The target is a glycolipid transfer protein domain-containing protein.

Target sequence: MSLLLDNQFAELPADKSVDTKTFLDNVSTLPPFFDCLGSKVFSIIKSDINGNITKIRAVYDQDPAKYVTLQDIVEAERETHKGQWPKVGATLALMWLKRGLRFIQVLLQSLADGDRDENNPNLIQVNITKAYEHALKKYHGWIVQKVFSAALIAAPYRSNFLKALSKGQEVKDEDCLANVRLFLVNYTPTVDAIYEMYSNLNAELDYTV

Starting minibinder sequence: MNITLRLIFAFYQDNKDPAEAVELIKRSGVSDEEIKEYLKALKKEDEDAYYEFRRLLKDNGFDIDFDD

A model of the two together, with the target as the first chain:
């Protein structure tokens, strides 16, 4: 059994629209991923992701027929909040949520691609740093970056991380990574679609925390 | 709750280095009011963590009116 295989994402339709209910159900299974990373700093990220999912679900639940896709929500909030948009509501929650999803996506893809510290093959600092720099670093002020730098150094051994992804079971590395690749088949296009949506709607902000 | 304070405190809980945590709080520019609001939220969420963070602040010269 695998944390990832038990929680596969749905395939997107040809138009790349992201069904809101399907997305919320899929993404709600991911916060435990951050428990595999060891540091209490990542528990704060887990909590932030859970909070963003809750905010988006609360908006969806108010009118599921209106908010069929994530784009429906973002466009509706643009009309409702006007000058506050996109730094408001579910638009802001999804803006930060997608960055957390990209962090997971880049970390997993890096492992599946075989990125490895040749001198320290049982460390994942190269993989988790790549994910952090790609998905989050731009949006973090220097203090937050310093905190994450320490958390990245304290990341678990690669062997322990892969075992945690397999729910503590002893699984061959190649089998764990095959499960990672299967998970990414639908996960990556979903994250890409959300980023493309934010670009197309001019909804992206780059302020730092 | 202030995300910077949450992250600094989590960093402190991992490392137990009060001098570095205090330096980060001071250099972050968070106000005394922001710290008070964080403490109020923390007390509701996790009372043990509240007393830990409060002690860190008290022992290191923060002049904040604690609700204890």
């Amino acid at each position: 059994m695998s944390l990832l295989l038990d929680n596969q994402f749905a395939e997107l339709p040809a138009d790349k629209s992201v069904d809101t209910k399907t997305f919320l159900d899929n993404v709600s299974t991911l916060p435990p991923f951050f428990d595999c990373l060891g540091s209490k700093v990542f528990s704060i990220i887990k909590s932030d992701i859970n909070g963003n999912i809750t905010k988006i679900r609360a908006v969806y639940d108010q009118d599921p027929a209106k908010y069929v896709t994530l784009q429906d929500i973002v466009e509706a909030e643009r009309e409702t909040h006007k000058g506050q948009w996109p730094k408001v509501g579910a638009t802001l929650a999804l803006m930060w949520l997608k960055r957390g999803l990209r962090f997971i996506q880049v970390l997993l893809q890096s492992l599946a691609d075989g990125d490895r510290d040749e001198n320290n093959p049982n460390l994942i600092q190269v993989n988790i740093t790549k994910a952090y720099e790609h998905a989050l670093k731009k949006y973090h002020g220097w203090i937050v970056q310093k905190v994450f730098s320490a958390a990245l150094i304290a990341a678990p051994y690669r062997s322990n991380f892969l075992k945690a992804l397999s729910k503590g079971q002893e699984v061959k590395d190649e089998d764990c990574l095959a499960n990672v690749r299967l998970f990414l088949v639908n996960y990556t296009p979903t994250v890409d679609a959300i980023y493309e949506m934010y670009s197309n709607l001019n909804a992206e902000l780059d302020y730092t925390v | 709750m202030n995300i910077t304070l949450r992250l600094i405190f989590a960093f402190y809980q991992d490392n137990k280095d009060p001098a570095e945590a205090v330096e980060l709080i001071k250099r972050s520019g968070v106000s005394d009011e922001e710290i008070k609001e964080y403490l109020k939220a923390l007390k509701k969420e996790d009372e043990d963590a509240y007393y830990e963070f409060r002690r860190l602040l008290k022992d290191n010269g923060f002049d904040i009116d604690f609700d204890d």

All structures and binding effects described here are computed predictions, and none has been measured.

## Design 1: L24M

The first change, L24M, lies in the binder's second helix, where L24 rests against target W142 and K146. Predicted binding is reduced, and the starting sequence remains the parent. The variant cannot be placed reliably on the target, so its contacts offer no explanation. Branched leucine may fit this site better than the more flexible methionine.

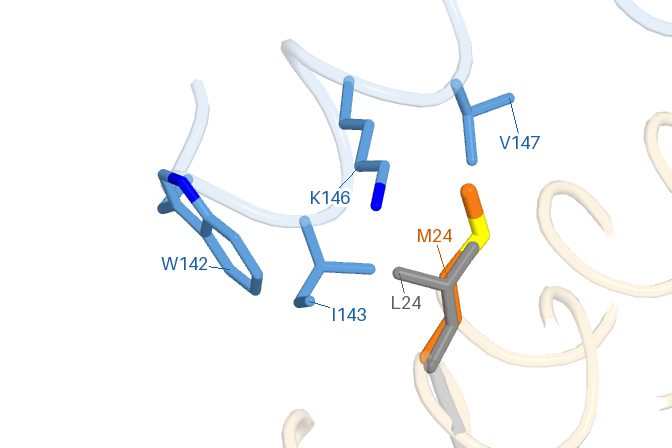
L24M beside target W142, I143, K146 and V147, with the old side chain in gray, the new one in orange and target residues in blue. In every panel, a dashed line is a polar contact in that particular model; the text goes by what most predictions agree on, which may be fewer bonds.

## Design 2: F11Y

In the binder's first helix, F11 contacts target V147 and A150, and F11Y adds a hydroxyl to its ring. Predicted binding is essentially unchanged, so the parent sequence keeps F11. Tyrosine meets the same residues, which suggests that the ring does the work and the hydroxyl adds little.

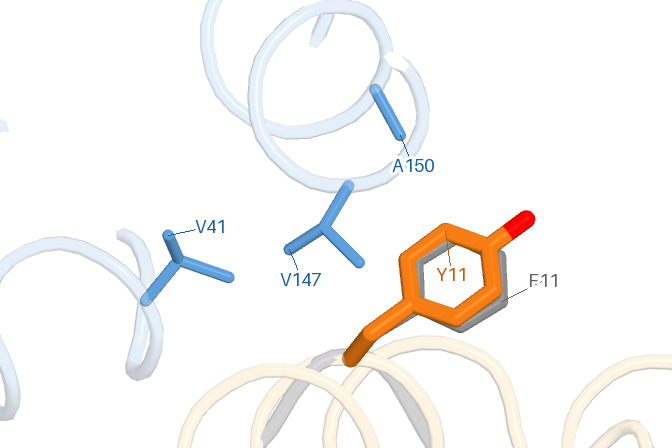
F11Y with target V41, V147 and A150.

## Design 3: I3Y

I3Y replaces an isoleucine near the start of the first helix that only grazes target I44 and V209. Predicted affinity is higher, and this design becomes the parent sequence. Y3 lies against target I44, V144 and V209, while binder R6 gains a salt bridge to target D48. The larger ring probably covers hydrophobic surface that isoleucine can hardly reach.

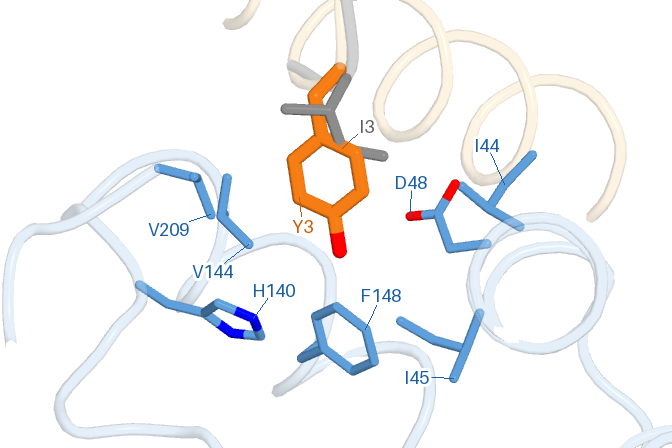
I3Y among target I44, D48, V144 and V209.

## Design 4: I8F

Binder I8, also in the first helix, touches target I143. With I8F, predicted binding is reduced, and the change is dropped. F8 reaches target V147 as well as I143, but binder Y3 trades its contact with target V144 for one with D48. The added bulk may shift the helix away from a better fit.

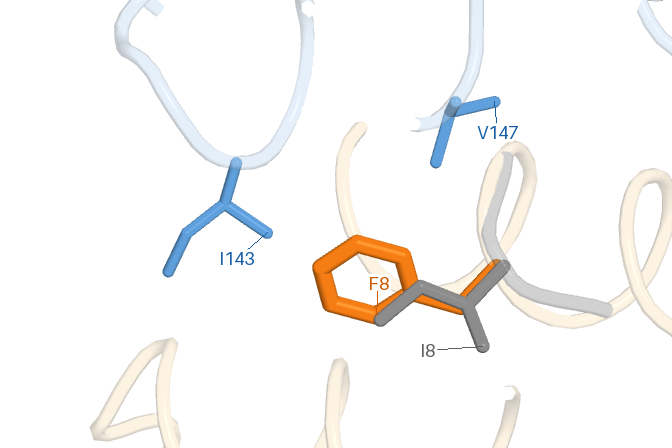
I8F next to target I143 and V147.

## Design 5: I8W

I8W puts tryptophan in place of the same isoleucine, opposite target I143. Predicted affinity is much lower, so I8 stays. No dependable bound structure emerges. Together with the phenylalanine result, this suggests limited room at position 8, with a penalty that grows with ring size.

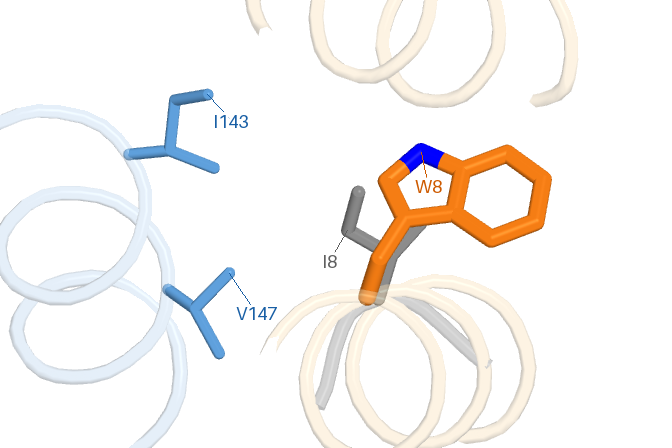
I8W next to target I143 and V147.

## Design 6: T4S

T4S removes a methyl group from a first-helix threonine that contacts target I143. The change leaves predicted binding about the same and is not carried forward. S4 only brushes target I143 and V144. Elsewhere, binder F11 reaches target A151, and binder R27 comes close to the like charge of target K146. Either the methyl matters little or these shifts offset one another.

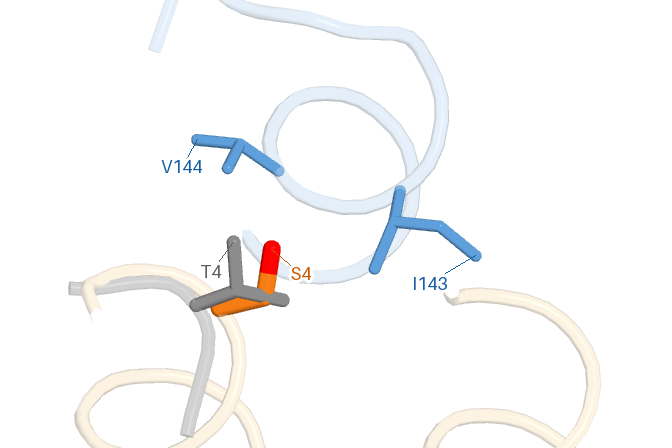
T4S with target I143 and V144.

## Design 7: R6D

R6D reverses the charge of a first-helix arginine that lies along target I44, hydrogen bonds to S47 and forms a salt bridge with D48. Predicted affinity is lower, and the parent sequence stands. D6 keeps only the I44 contact, while binder Y3 loses target V144 and binder L7 loses target F148. A short, acidic side chain is probably a poor neighbour for the target's acidic D48.

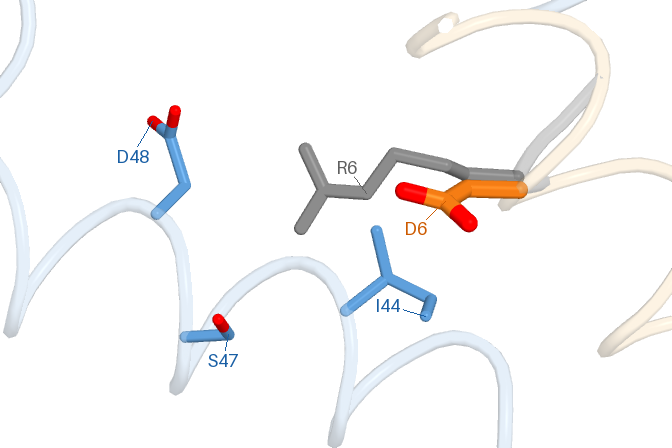
R6D facing target I44, S47 and D48.

## Design 8: A10W

A10 sits in the binder's first helix against target K40, V41 and I44. A10W greatly reduces predicted binding and is discarded. The modelled complex is too uncertain to show new contacts, but alanine likely marks a close approach between the proteins, with no space for an indole ring.

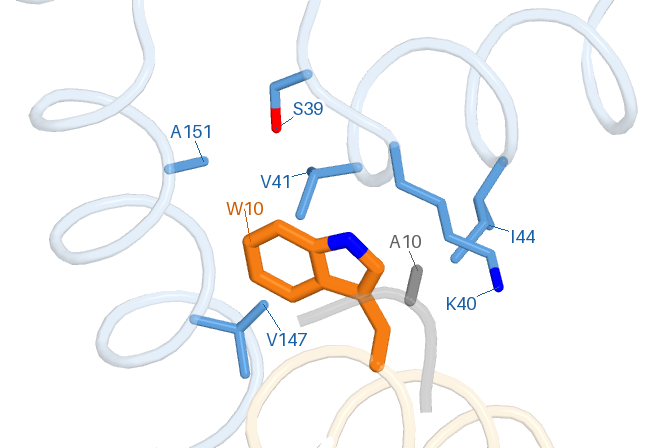
A10W among target K40, V41 and I44.

## Design 9: Q13N

Q13N shortens a first-helix glutamine that leans on target K40. Predicted binding is reduced, so Q13 is retained. N13 makes only glancing contact with K40, and binder D14 also stops packing against that lysine. Since the amide is conserved, lost reach is the likely cause.

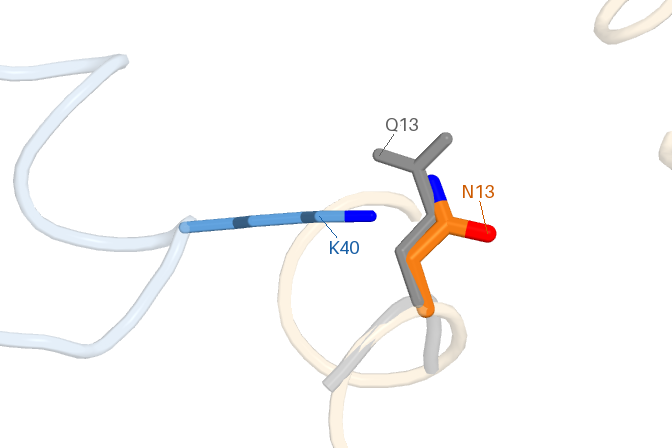
Q13N beside target K40.

## Design 10: R6Y

R6Y places an aromatic ring where the binder's arginine engages target I44, S47 and D48. The result is a much lower predicted affinity, and R6 remains. Y6 touches I44 but makes neither polar interaction, and binder Y3 loses target V144. A salt bridge from binder E20 to target K146 appears without making up the difference. Both replacements at position 6 suggest that packing alone cannot substitute for arginine's polar contacts, although the contacts do not explain why tyrosine fares worse than aspartate.

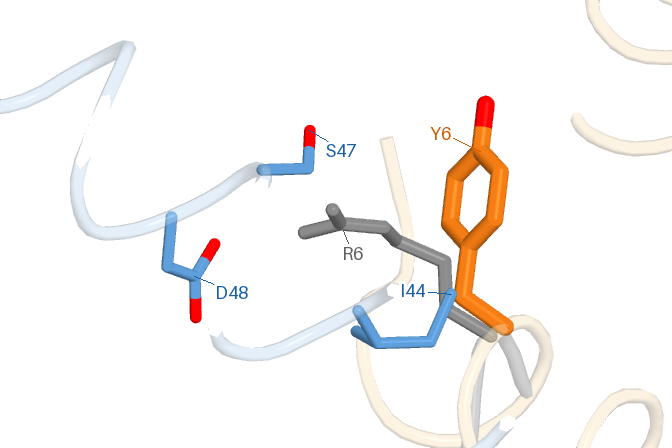
R6Y facing target I44, S47 and D48.

## Design 11: D14W

D14, late in the binder's first helix, rests on target S39 and K40 and hydrogen bonds to S39 and the K40 backbone. With D14W, predicted binding is sharply reduced, and the change is set aside. No trustworthy binding arrangement is found. Tryptophan cannot accept hydrogen bonds as a carboxylate does, and its bulk may add to the cost.

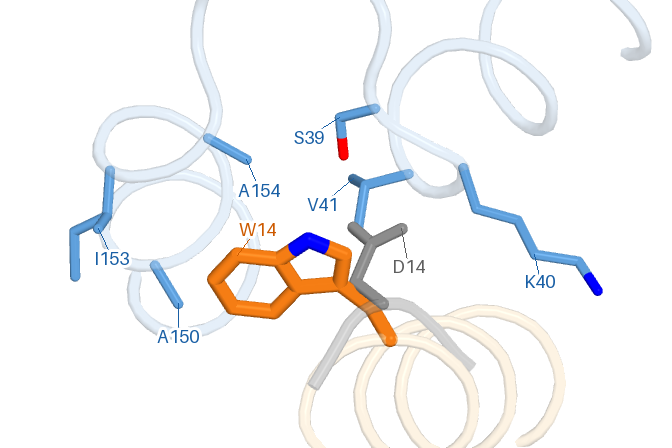
D14W near target S39, K40, V41 and A154.

## Design 12: R27E

R27E reverses a charge in the second helix, where the arginine contacts target W142. Predicted binding is improved, and the change joins I3Y in the parent sequence. E27 preserves the W142 contact and adds a salt bridge to target K146. The gain plausibly comes from replacing a positive charge near that lysine with a complementary one.

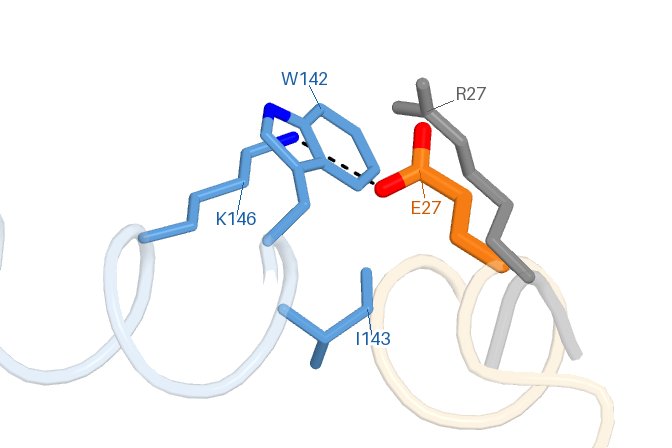
R27E with target W142, I143 and K146.

## Design 13: Y3S

Y3S substitutes serine for the binder tyrosine that covers target I44, V144 and V209. Predicted affinity is lower than for the new parent sequence, which keeps Y3. S3 has no persistent contact with the target, and the salt bridge between binder E27 and target K146 is also lost. As with isoleucine, the smaller side chain seems unable to span this hydrophobic patch.

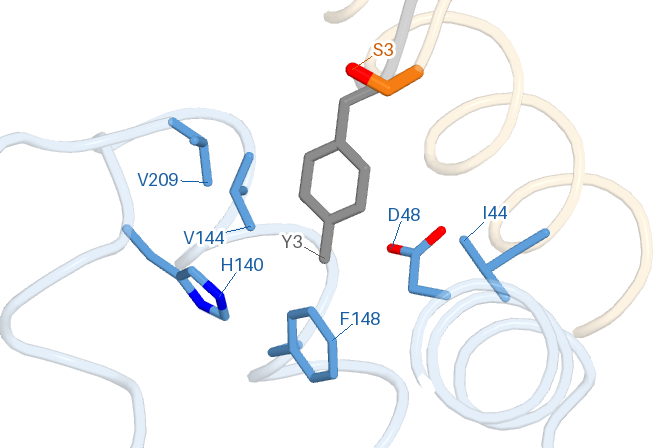
Y3S among target I44, V144 and V209.

## Design 14: D14Q

D14Q exchanges the binder aspartate bonded to target S39 and the K40 backbone for a longer, neutral amide. Predicted affinity is far lower, and D14 is kept. Q14 still makes hydrogen bonds to both partners and adds one to the backbone of target G38, though it no longer packs against K40. These contacts do not account for so large a loss. Aspartate's charge or shorter reach may be what matters.

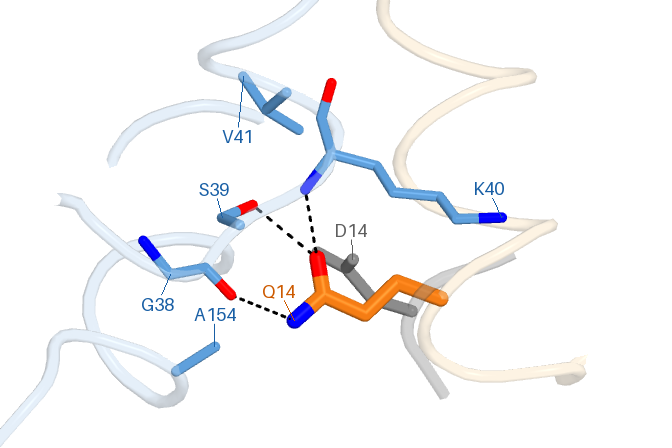
D14Q near target G38, S39 and K40.

## Design 15: D14L

D14L sets a nonpolar side chain of similar shape where the binder's aspartate meets target S39 and K40. Predicted binding is strongly reduced, leaving the parent sequence as it is. The variant has no well-defined position on the target. Leucine's side chain cannot form hydrogen bonds, and all three replacements fit a preference for a compact carboxylate at the start of this target helix.

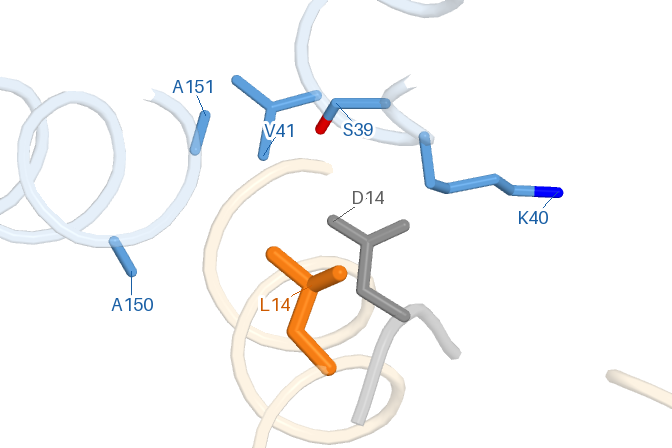
D14L near target S39, K40 and V41.

## Design 16: A10W

A10W is now made in the parent sequence carrying R27E, again replacing the alanine that meets target K40, V41 and I44. Predicted affinity is much lower, and alanine stays. Once more the complex cannot be modelled with confidence, consistent with local crowding that a salt bridge on the other helix does not relieve.

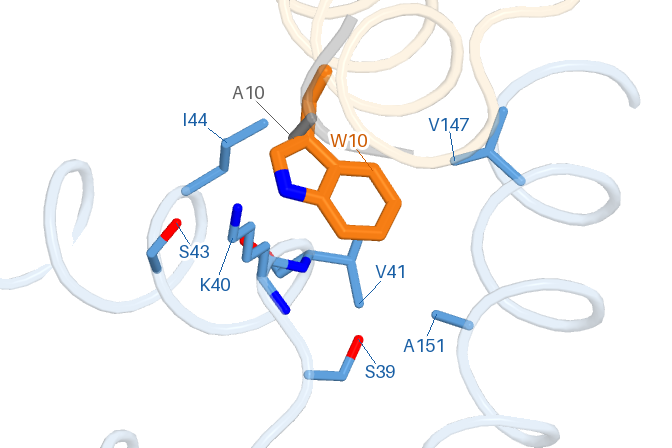
A10W among target K40, V41, S43 and I44.

## Design 17: L7M

L7M alters a first-helix leucine that contacts target I44, V144 and F148. Predicted binding is greatly improved, and the change is kept. M7 holds on to I44 and V144 and reaches target V41 in place of F148. Binder F11 gains target A151 and binder L24 gains target V147, while binder Q13 loses target K40. The unbranched, flexible methionine may let both helices settle more snugly against the hydrophobic surface.

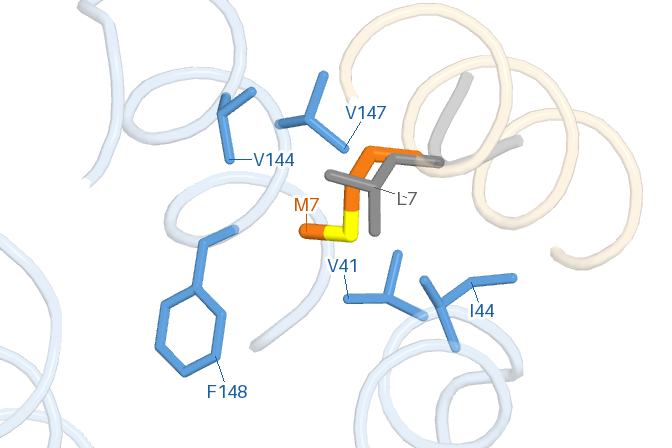
L7M among target V41, I44, V144 and F148.

## The final design and the target's preferences

The best design combines I3Y, R27E and L7M, and its predicted affinity is much higher than that of the starting sequence. Its interface is modelled with confidence.

Final sequence: MNYTLRMIFAFYQDNKDPAEAVELIKESGVSDEEIKEYLKALKKEDEDAYYEFRRLLKDNGFDIDFDD

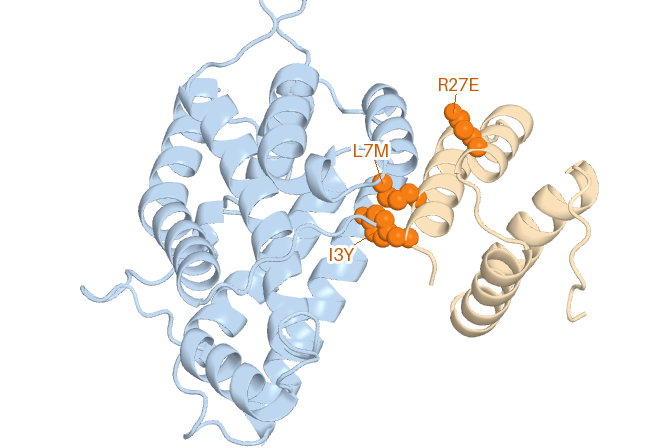
The final complex, with the target in pale blue, the binder in pale orange and the side chains changed by I3Y, L7M and R27E as orange spheres.

The predictions favor a binder whose first helix lays well-fitted side chains across the hydrophobic surface formed by target V41, I44, I143, V144 and V147. Position 3 does best with a large tyrosine that extends to target V209, and position 7 with flexible methionine. Position 11 accepts either phenylalanine or tyrosine against target V147 and A150, and position 4 tolerates threonine or serine. Size has to match the site, however: the predictions argue against aromatic rings in place of binder I8 and against tryptophan in place of A10.

Around this core, the predictions favor specific charged partners: arginine at binder position 6 for target D48, aspartate at 14 for target S39 and the K40 backbone, and glutamate at 27 for target K146. Replacing binder R6 or D14 is best avoided, since even the closely related glutamine at 14 sharply reduces predicted binding. Glutamine is preferred to asparagine at position 13, although its contact with the target is absent from the final model. In the second helix, position 24 favors leucine against target K146 and V147, so the same leucine-to-methionine change that improves predicted binding at position 7 reduces it here.